# Fitting a nanobody to a helix-and-loop site on a Bipolaris protein

A surface that mixes nonpolar and charged side chains poses a double problem. A binder must cover the nonpolar groups closely enough to exclude water, without depriving nearby polar groups of partners. The site considered here, formed by helices and loops of a Zn(2)-C6 fungal-type domain-containing protein from Bipolaris, is such a surface, and the binder is a 118-residue nanobody. All structures are predicted and all outcomes are calculated from them, so nothing here is a measurement.

Target sequence: MPLRCPAGALPEAYRLICLRSLRCFARGLFRVDYSFGSEGSKKCNYCTQQKEKCSPVPEYVKEEFAAFVAAMDLLAAADASDEPEEHRPLARRMVEDAALVLVRRVQVTRSQEKELSVVGLLAASHQVLVEIRDGLRRLEGRVAAMESVVLASGKGPVPRPGGAAEEEEEEESMVSWSESDRRSLGPGSAEGSESEV

Starting nanobody: QVQLVESGGGLVQPGGSLRLSCVDSRSTYNPLLRNWYRQAPGKERELVAALGWGGNTNYADSVKGRFTISRDNAKNTVYLQMRDLKPEDTAVYYCNLIYGGSTSKTPWGQGTQVTVSS

Predicted starting complex, target first:
């Protein structure tokens, strides 16, 4: 079975050239062996020789890849022309520049994705902490109600493990974390803990 | 040294089909341009089809819609699928590869004969 183009990879570049080989073109190293030798190989020959990961060209650089293809076609035309020494230098420069634009776009996009991933993890962590806070407030309210029933019945209270402050004001559980949420350090834990980066 | 081996030619009746193959015995570089040429007796060699590095194709007007150039990079092979063949398609067919960075012309192979007789 031939390999299928993975999600997020540019189909027209898949198994034609990889990002590492494109970096070679950006540096003017035109002799790179970027071919994919076997039908089942996921790595091009260059990445295999370097013992490195072979990353496909991502779909979001479709326009930059089209410019690279056009530059490669100009290089072919220069080499086929009557005066290749006159035309080849410009065509090589165009290939280098198109490869550089593509590689730089990928570098910038991957850096932005890493930043958004960190922000997303922080947002998810905050939401979990909010749910824990709300659950603890509900538990504290139930404990306070149970203590009121015991006192009203005329039986002495049985001390609770870790019990202490039973004053609890009801707060909106839909409110995001507020820096003013303190005071419930009674025997219940987890009140003041904040992870820092 | 480059050695191009063309195959797939033969004798067919008008309206028939053939698929030509060209294998590059050197497998180290992807060509920038893959071409098929043909030469009929007493005529100059003419370009029939071209396949660019990224897959763009170009065809002689006399074969548009009937011939299709393609490649299989895993086998280092370029193909010419010929359909609706006509007597004027009779020629020796040659493949030609341009690798870039060289001004030396690739030596022509022996080619493959295509004969369309009514």
């Amino acid at each position: 079975m031939p390999l299928r183009c993975p999600a997020g990879a540019l189909p027209e570049a898949y198994r034609l050239i990889c990002l590492r080989s494109l970096r070679c073109f950006a540096r003017g190293l035109f002799r790179v062996d970027y071919s994919f030798g076997s039908e089942g190989s996921k790595k091009c020959n260059y990445c295999t020789q370097q013992k490195e990961k072979c990353s496909p060209v991502p779909e979001y650089v479709k326009e930059e890849f089209a410019a690279f293809v056009a530059a490669m076609d100009l290089l072919a035309a220069a080499d086929a022309s009557d005066e290749p020494e006159e035309h080849r230098p410009l065509a090589r420069r165009m290939v280098e520049d198109a490869a550089l634009v593509l590689v730089r776009r990928v570098q910038v996009t991957r850096s932005q994705e890493k930043e958004l991933s960190v922000v997303g993890l922080l947002a998810a962590s905050h939401q979990v902490l909010v749910e824990i806070r709300d659950g603890l407030r509900r538990l504290e309210g139930r404990v306070a109600a149970m203590e009121s029933v015991v006192l009203a019945s005329g039986k002495g209270p049985v001390p609770r493990p870790g019990g202490a402050a039973e004053e609890e004001e009801e707060e909106e559980s839909m409110v995001s974390w507020s820096e003013s949420d303190r005071r419930s350090l009674g025997p219940g834990s987890a009140e003041g803990s904040e992870s820092e980066v | 040294q480059v050695q191009l081996v063309e195959s797939g030619g033969g004798l067919v009746q008008p309206g028939g089909s053939l698929r030509l193959s060209c294998v590059d015995s050197r497998s180290t570089y992807n060509p920038l341009l893959r071409n098929w040429y043909r030469q009929a007796p007493g005529k100059e060699r003419e370009l029939v089809a071209a396949l660019g590095w990224g897959g763009n194709t170009n065809y002689a007007d006399s074969v548009k819609g009937r011939f299709t150039i393609s490649r299989d990079n895993a086998k280092n092979t370029v193909y010419l699928q010929m359909r609706d063949l006509k007597p004027e398609d009779t020629a020796v067919y040659y493949c030609n590869l341009i690798y870039g960075g060289s001004t030396s012309k690739t030596p022509w192979g022996q080619g493959t004969q295509v004969t369309v007789s009514s």

Residues are numbered sequentially along each chain, with no antibody numbering scheme. In the starting model, the binder's Trp53, in CDR2, lies among target Leu16, Ile17, Tyr34, Phe65, Phe68, Val69 and Met72, and hydrogen-bonds to that tyrosine. In the binder's CDR1, Leu32 covers target Met72, Leu75 and Ala76, while Asn30 rests against target Tyr34. The backbone of binder Gly101, in CDR3, hydrogen-bonds to target Asp79, and the framework's Ala74 touches target Glu39.

Each step mutates the incumbent, the best design up to that point, and is compared with it.

## Step 1: p.Tyr29Phe

The CDR1 mutation p.Tyr29Phe is predicted to be advantageous. The binder's tyrosine only grazes target Arg31, whereas phenylalanine lies along target Arg31, Val32 and Asp33. The backbone of binder Gly100 also gains a hydrogen bond to target Asp79. Without a hydroxyl to keep solvated or paired, the ring may settle more easily against this loop. The mutant becomes the incumbent.

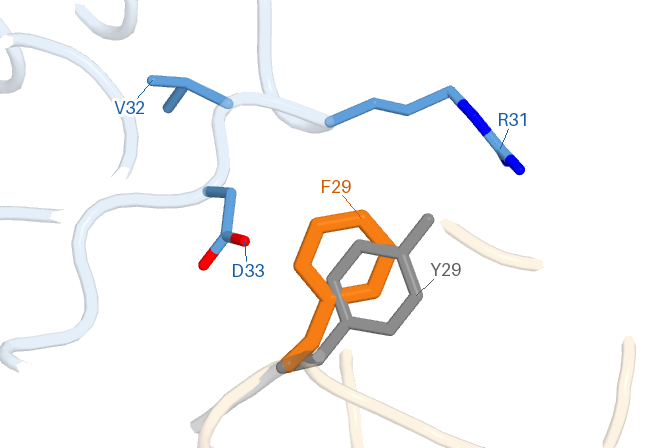
Close-up of p.Tyr29Phe with target Arg31, Val32 and Asp33, showing the old side chain in gray, the new one in orange and target residues in blue. Each close-up shows one of several predicted models, with close polar atoms joined by dashes; the discussion ignores those that don't recur across predictions.

## Step 2: p.Gly54Ala and p.Ser102Ala

Together, p.Gly54Ala in CDR2 and p.Ser102Ala in CDR3 are disfavored by the calculation. Binder Gly54 has only glancing contact with target Leu16 and Val69, and alanine sets its methyl against the valine. Binder Ser102 has a backbone hydrogen bond to target Arg88, but alanine makes no lasting contact. The binder's Ile98 reaches target Asp79, while its Phe29 loses target Val32 and Asp33. The cost cannot be assigned to either mutation alone, and both are dropped.

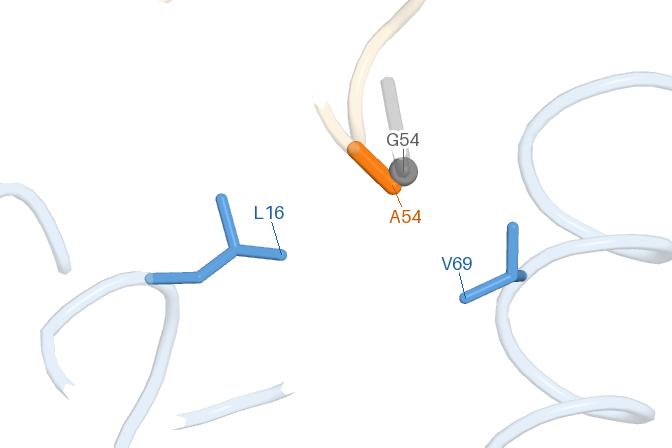
Close-up of p.Gly54Ala with target Leu16 and Val69.

## Step 3: p.Gly100Ala

In CDR3, p.Gly100Ala is predicted to be damaging. Alanine brushes target Phe25 and Phe30, but the backbone hydrogen bonds from binder positions 100 and 101 to target Asp79 both disappear. A new one from the backbone of binder Asn30 to target Ser35 does not compensate. The loop probably needs glycine's small size or backbone freedom to approach the aspartate, and Gly100 stays.

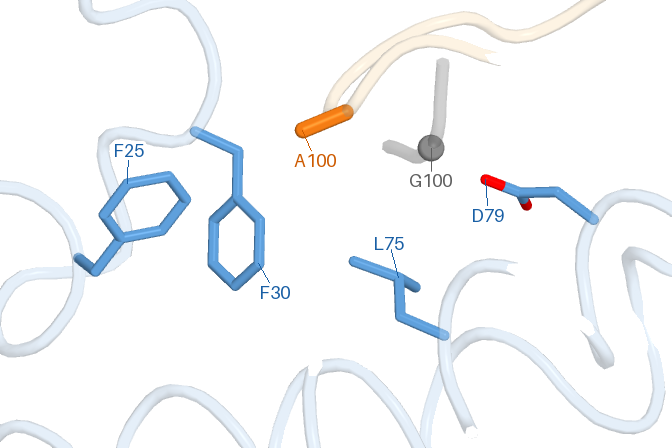
Close-up of p.Gly100Ala with target Phe25, Phe30, Leu75 and Asp79.

## Step 4: p.Ser102Lys

The calculation finds p.Ser102Lys tolerated, with essentially no change. The backbone hydrogen bond to target Arg88 gives way to a marginal contact, and binder Phe29 loses target Val32. Neither lost interaction appears essential, and the flexible lysine may simply keep its charge in solvent. The incumbent is retained.

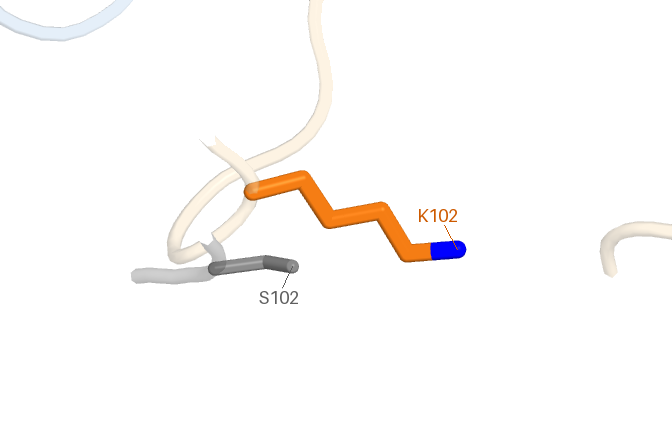
Close-up of p.Ser102Lys, with no target residue near enough to be drawn.

## Step 5: p.Leu33Gly

Removing a CDR1 side chain with p.Leu33Gly is predicted to be damaging. The binder's leucine rests on target Ala76, and glycine leaves that contact unfilled. Binder Phe29 also loses target Asp33, although the backbone of binder Trp53 gains a hydrogen bond to target Asp73. Lost nonpolar cover and a floppier loop are both plausible costs. Leucine is kept.

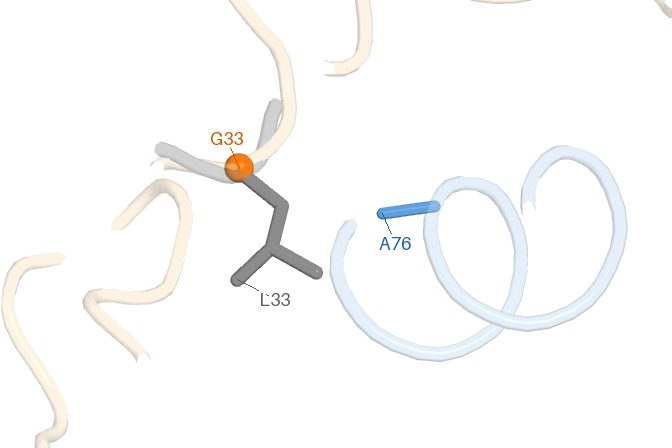
Close-up of p.Leu33Gly with target Ala76.

## Step 6: p.Ser102Glu

The calculation favors p.Ser102Glu. Like lysine, glutamate gives up the backbone hydrogen bond to target Arg88 and only skims that residue, forming no salt bridge. Elsewhere, the binder's framework Ala74 gains contact with target Gly37. Longer-range attraction to the arginine might help, but lysine carries no matching penalty, and the contacts do not clearly explain the gain. Glu102 joins Phe29 in the incumbent.

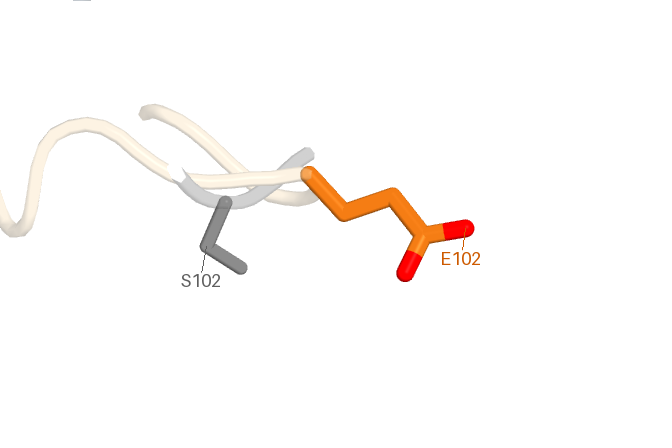
Close-up of p.Ser102Glu, with no target residue near enough to be drawn.

## Step 7: p.Trp53Met

In CDR2, p.Trp53Met is predicted to be severely damaging. The binder's tryptophan spans loop and helix residues of the target and hydrogen-bonds to target Tyr34; with methionine, no reliable bound arrangement emerges. Nonpolar character alone seems insufficient, presumably because a narrow, flexible chain cannot replace a broad, rigid indole. The mutation is discarded.

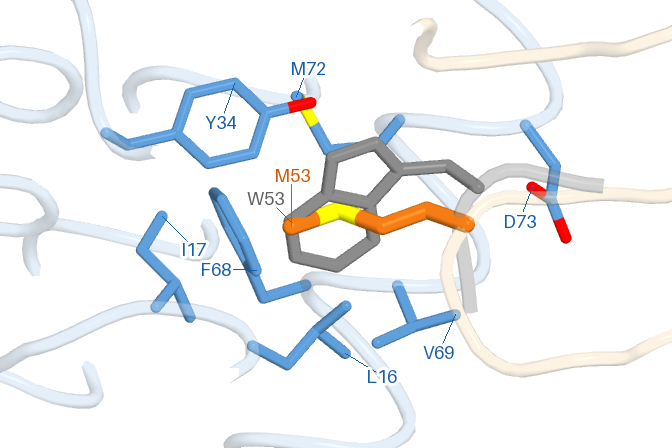
Close-up of p.Trp53Met with target Leu16, Ile17, Tyr34, Phe68, Val69, Met72 and Asp73.

## Step 8: p.Leu32Tyr

The CDR1 mutation p.Leu32Tyr is strongly disfavored by the calculation. Tyrosine keeps leucine's contacts with target Met72, Leu75 and Ala76 and adds target Tyr34. Binder Thr28 and Asn30 gain backbone hydrogen bonds to target Ser35 and Tyr34, respectively, while binder Ala74 loses target Gly37.

Added contacts need not mean a better fit. The larger, flatter side chain may displace CDR1 from a position that suits leucine, which remains in place.

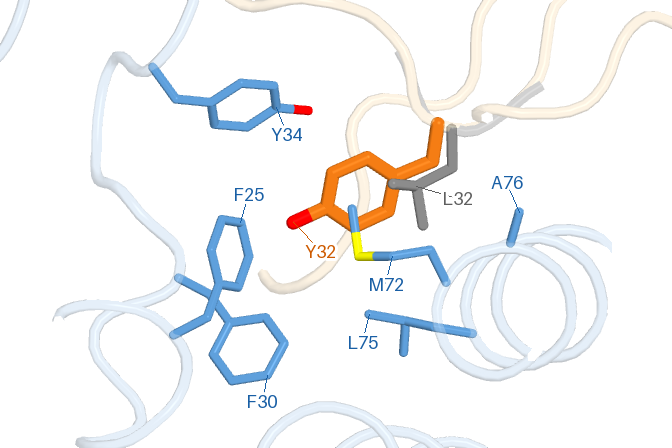
Close-up of p.Leu32Tyr with target Phe25, Phe30, Tyr34, Met72, Leu75 and Ala76.

## Step 9: p.Trp53Val and p.Lys105Phe

Combining p.Trp53Val in CDR2 with p.Lys105Phe in CDR3 is predicted to be highly damaging. In the incumbent, Trp53 fills its nonpolar pocket, and Lys105 lies against target Ala80 and hydrogen-bonds to its backbone. The double mutant cannot be placed on the target with confidence. Step 7 makes the loss of tryptophan a likely cause, but the two effects are not separated. Neither mutation is kept.

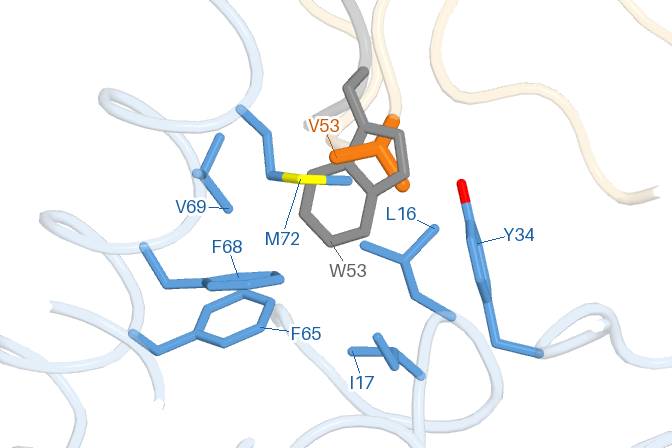
Close-up of p.Trp53Val with target Leu16, Ile17, Tyr34, Phe65, Phe68, Val69 and Met72.

## Step 10: p.Ile98Tyr

The calculation strongly disfavors p.Ile98Tyr in CDR3. Isoleucine touches target Ala76, whereas tyrosine lies farther along the helix, on target Asp79 and Ala80. The binder's Phe29, Ala74 and Lys105 lose target Arg31, Gly37 and Ala80, respectively, while its Asn56 and the backbone of its Trp53 gain hydrogen bonds to target Asp73. Such scattered changes suggest that the ring is accommodated only by disturbing the wider interface. Ile98 is retained.

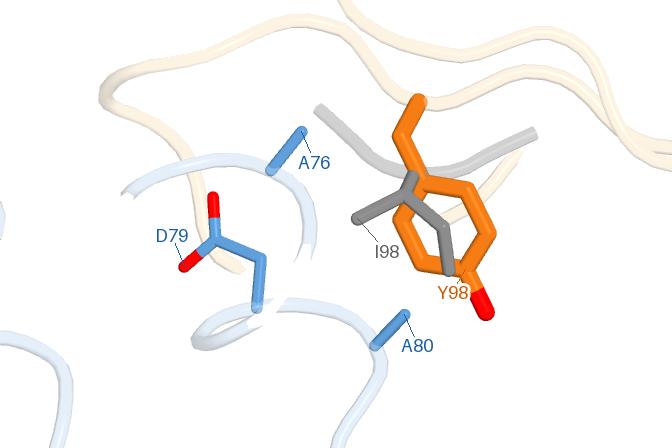
Close-up of p.Ile98Tyr with target Ala76, Asp79 and Ala80.

## Step 11: p.Trp53Tyr

For p.Trp53Tyr, the prediction is severe damage. Tyrosine preserves much of the pocket contact but loses target Ile17 and Phe65, along with the hydrogen bond to target Tyr34. Its backbone bonds to target Asp73, and CDR1 and the framework change contacts as in step 8. A phenol apparently neither fills the space nor reproduces the indole's hydrogen-bond geometry. The incumbent stands.

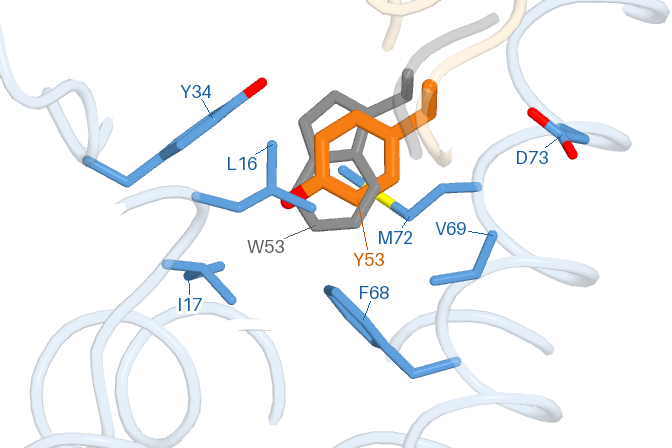
Close-up of p.Trp53Tyr with target Leu16, Ile17, Tyr34, Phe68, Val69, Met72 and Asp73.

## Step 12: p.Trp53Tyr and p.Ser104Lys

Pairing p.Trp53Tyr with p.Ser104Lys in CDR3 is strongly disfavored by the calculation. The tyrosine makes the same contacts as in step 11. Binder Ser104 touches target Asp79 and hydrogen-bonds to its backbone, but lysine finds no stable partner despite its complementary charge. Binder Ile98 reaches the aspartate, and the backbone of binder Asn30 bonds to target Tyr34. Since the tyrosine alone is predicted to be very damaging, little can be concluded about the lysine. Both are dropped.

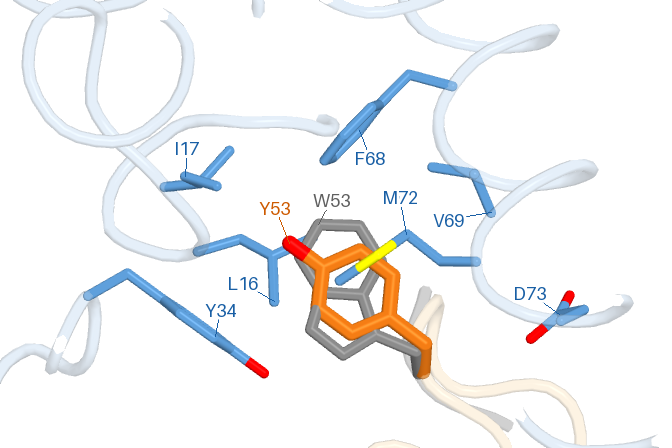
Close-up of p.Trp53Tyr in the double mutant, with target Leu16, Ile17, Tyr34, Phe68, Val69, Met72 and Asp73.

## Step 13: p.Phe29Tyr and p.Leu32Phe

The CDR1 pair p.Phe29Tyr and p.Leu32Phe is predicted to be highly damaging. Binder Phe29 here touches target Arg31; the restored tyrosine keeps that contact, hydrogen-bonds to the arginine's backbone and reaches target Val32. At binder position 32, phenylalanine keeps target Met72 and Leu75 but exchanges Ala76 for Phe30. The binder's Asn30 gains a backbone hydrogen bond to target Tyr34, while its Gly100 loses the one to target Asp79.

Steps 1 and 8 suggest that both mutations could contribute, though their shares are unknown. The incumbent is unchanged.

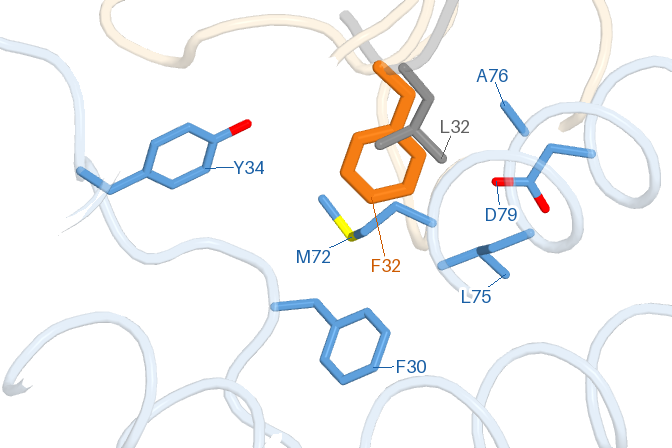
Close-up of p.Leu32Phe with target Phe30, Tyr34, Met72, Leu75, Ala76 and Asp79.

## Step 14: p.Trp53Phe

The calculation disfavors p.Trp53Phe, though less heavily than the tyrosine mutation. Phenylalanine keeps target Ile17 but likewise loses target Phe65 and the hydrogen bond to target Tyr34, while its backbone bonds to target Asp73. The binder's Asn30 and Ile98 gain contacts, but its Phe29, Ala74 and Gly100 lose target Arg31, Gly37 and Asp79, respectively. A wholly nonpolar ring seems to suit the pocket better than a phenol, yet still falls short of the indole. Trp53 stays.

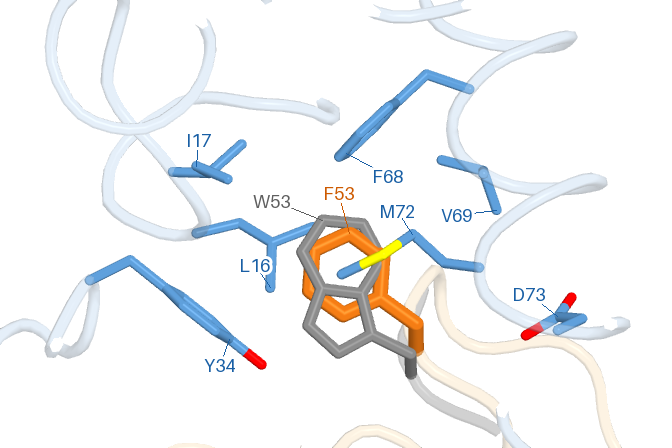
Close-up of p.Trp53Phe with target Leu16, Ile17, Tyr34, Phe68, Val69, Met72 and Asp73.

## Step 15: p.Thr28Ile and p.Gly101Asp

Together, p.Thr28Ile in CDR1 and p.Gly101Asp in CDR3 are predicted to be strongly advantageous. Binder Thr28 only grazes target Asp33, and isoleucine has no persistent contact. At binder position 101, aspartate exchanges glycine's backbone hydrogen bond to target Asp79 for a salt bridge with target Arg31.

Target Asp79 remains engaged, gaining contact with binder Ile98 and a hydrogen bond from binder Ser104. Binder Asn30 bonds to the backbone of target Val32, while binder Lys105 loses its packing against target Ala80. The salt bridge is an appealing explanation, but neither mutation is tested alone. Both enter the incumbent.

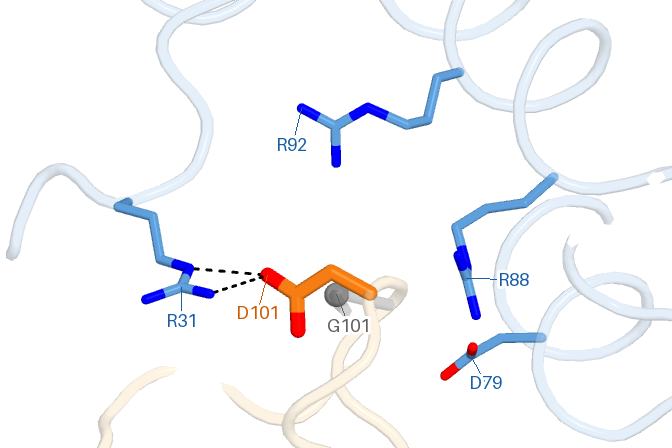
Close-up of p.Gly101Asp with target Arg31, Asp79, Arg88 and Arg92.

## Step 16: p.Gly100Lys

The CDR3 mutation p.Gly100Lys is strongly disfavored by the calculation. In place of glycine's backbone hydrogen bond to target Asp79, lysine lies against target Phe25 and Phe30 and bonds to the latter's backbone. The nanobody moves on the target. Its Asp101 gains a salt bridge with target Arg92, its Glu102 a backbone hydrogen bond to target Arg88, and its Lys105 contact with target Ala80. Meanwhile, its Phe29, Asn30 and Leu33 lose their links to target Asp33, Val32 and Ala76, respectively.

As with alanine, a side chain here seems incompatible with the loop's close approach to the target. Glycine is retained.

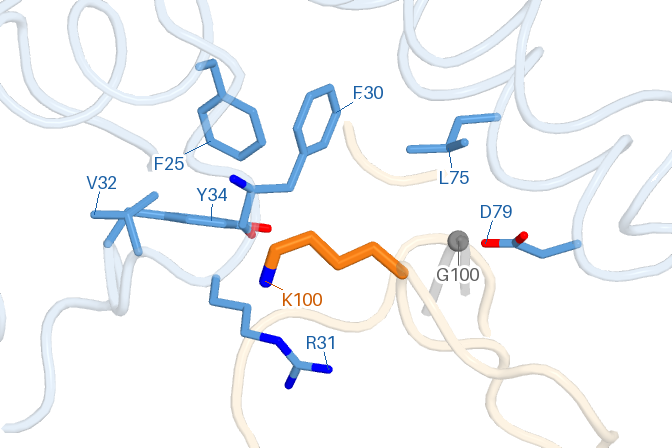
Close-up of p.Gly100Lys with target Phe25, Phe30, Arg31, Val32, Tyr34, Leu75 and Asp79.

## The resulting design

The best design overall comes from step 15 and carries p.Thr28Ile, p.Tyr29Phe, p.Gly101Asp and p.Ser102Glu. The calculation strongly favors it over the starting nanobody and models its interface with confidence.

Final nanobody: QVQLVESGGGLVQPGGSLRLSCVDSRSIFNPLLRNWYRQAPGKERELVAALGWGGNTNYADSVKGRFTISRDNAKNTVYLQMRDLKPEDTAVYYCNLIYGDETSKTPWGQGTQVTVSS

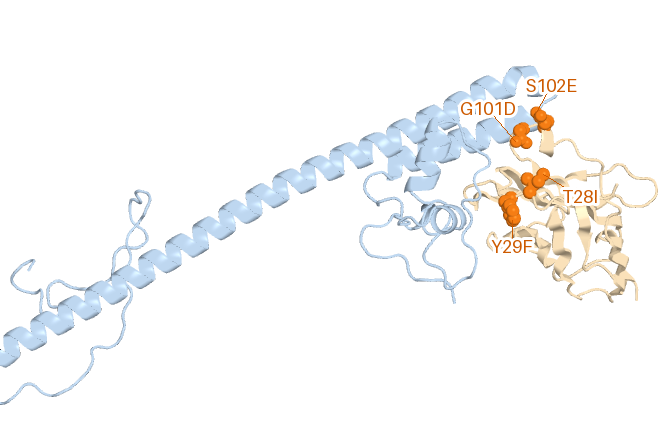
The whole final complex, with the target in pale blue, the binder in pale orange and side chains that differ from the start as orange spheres.

## What this target asks of a binder

The predictions favor a nonpolar core built around binder Trp53, which fills the pocket between the target's loops and helix and hydrogen-bonds to target Tyr34. Beside it, they favor aliphatic side chains at binder Leu32, Leu33 and Ile98, covering the target helix from Met72 to Asp79. Along the target loop, they prefer phenylalanine to tyrosine at binder position 29, with Asn30 bonding to the backbone of target Val32.

At the polar edge, the favored CDR3 keeps Gly100 and Ser104 hydrogen-bonded to target Asp79, and pairs Asp101 with target Arg31 and Lys105 with target Glu85. Asp101 is supported only in combination with binder Ile28, and binder Glu102 is favored without a clear direct partner.

The predictions argue against smaller replacements for binder Trp53, aromatic rings at binder positions 32 and 98, removal of the Leu33 side chain, and adding a side chain at Gly100. Extra contacts at the margins repeatedly fail to compensate, in these models, for disturbing the fit at those positions.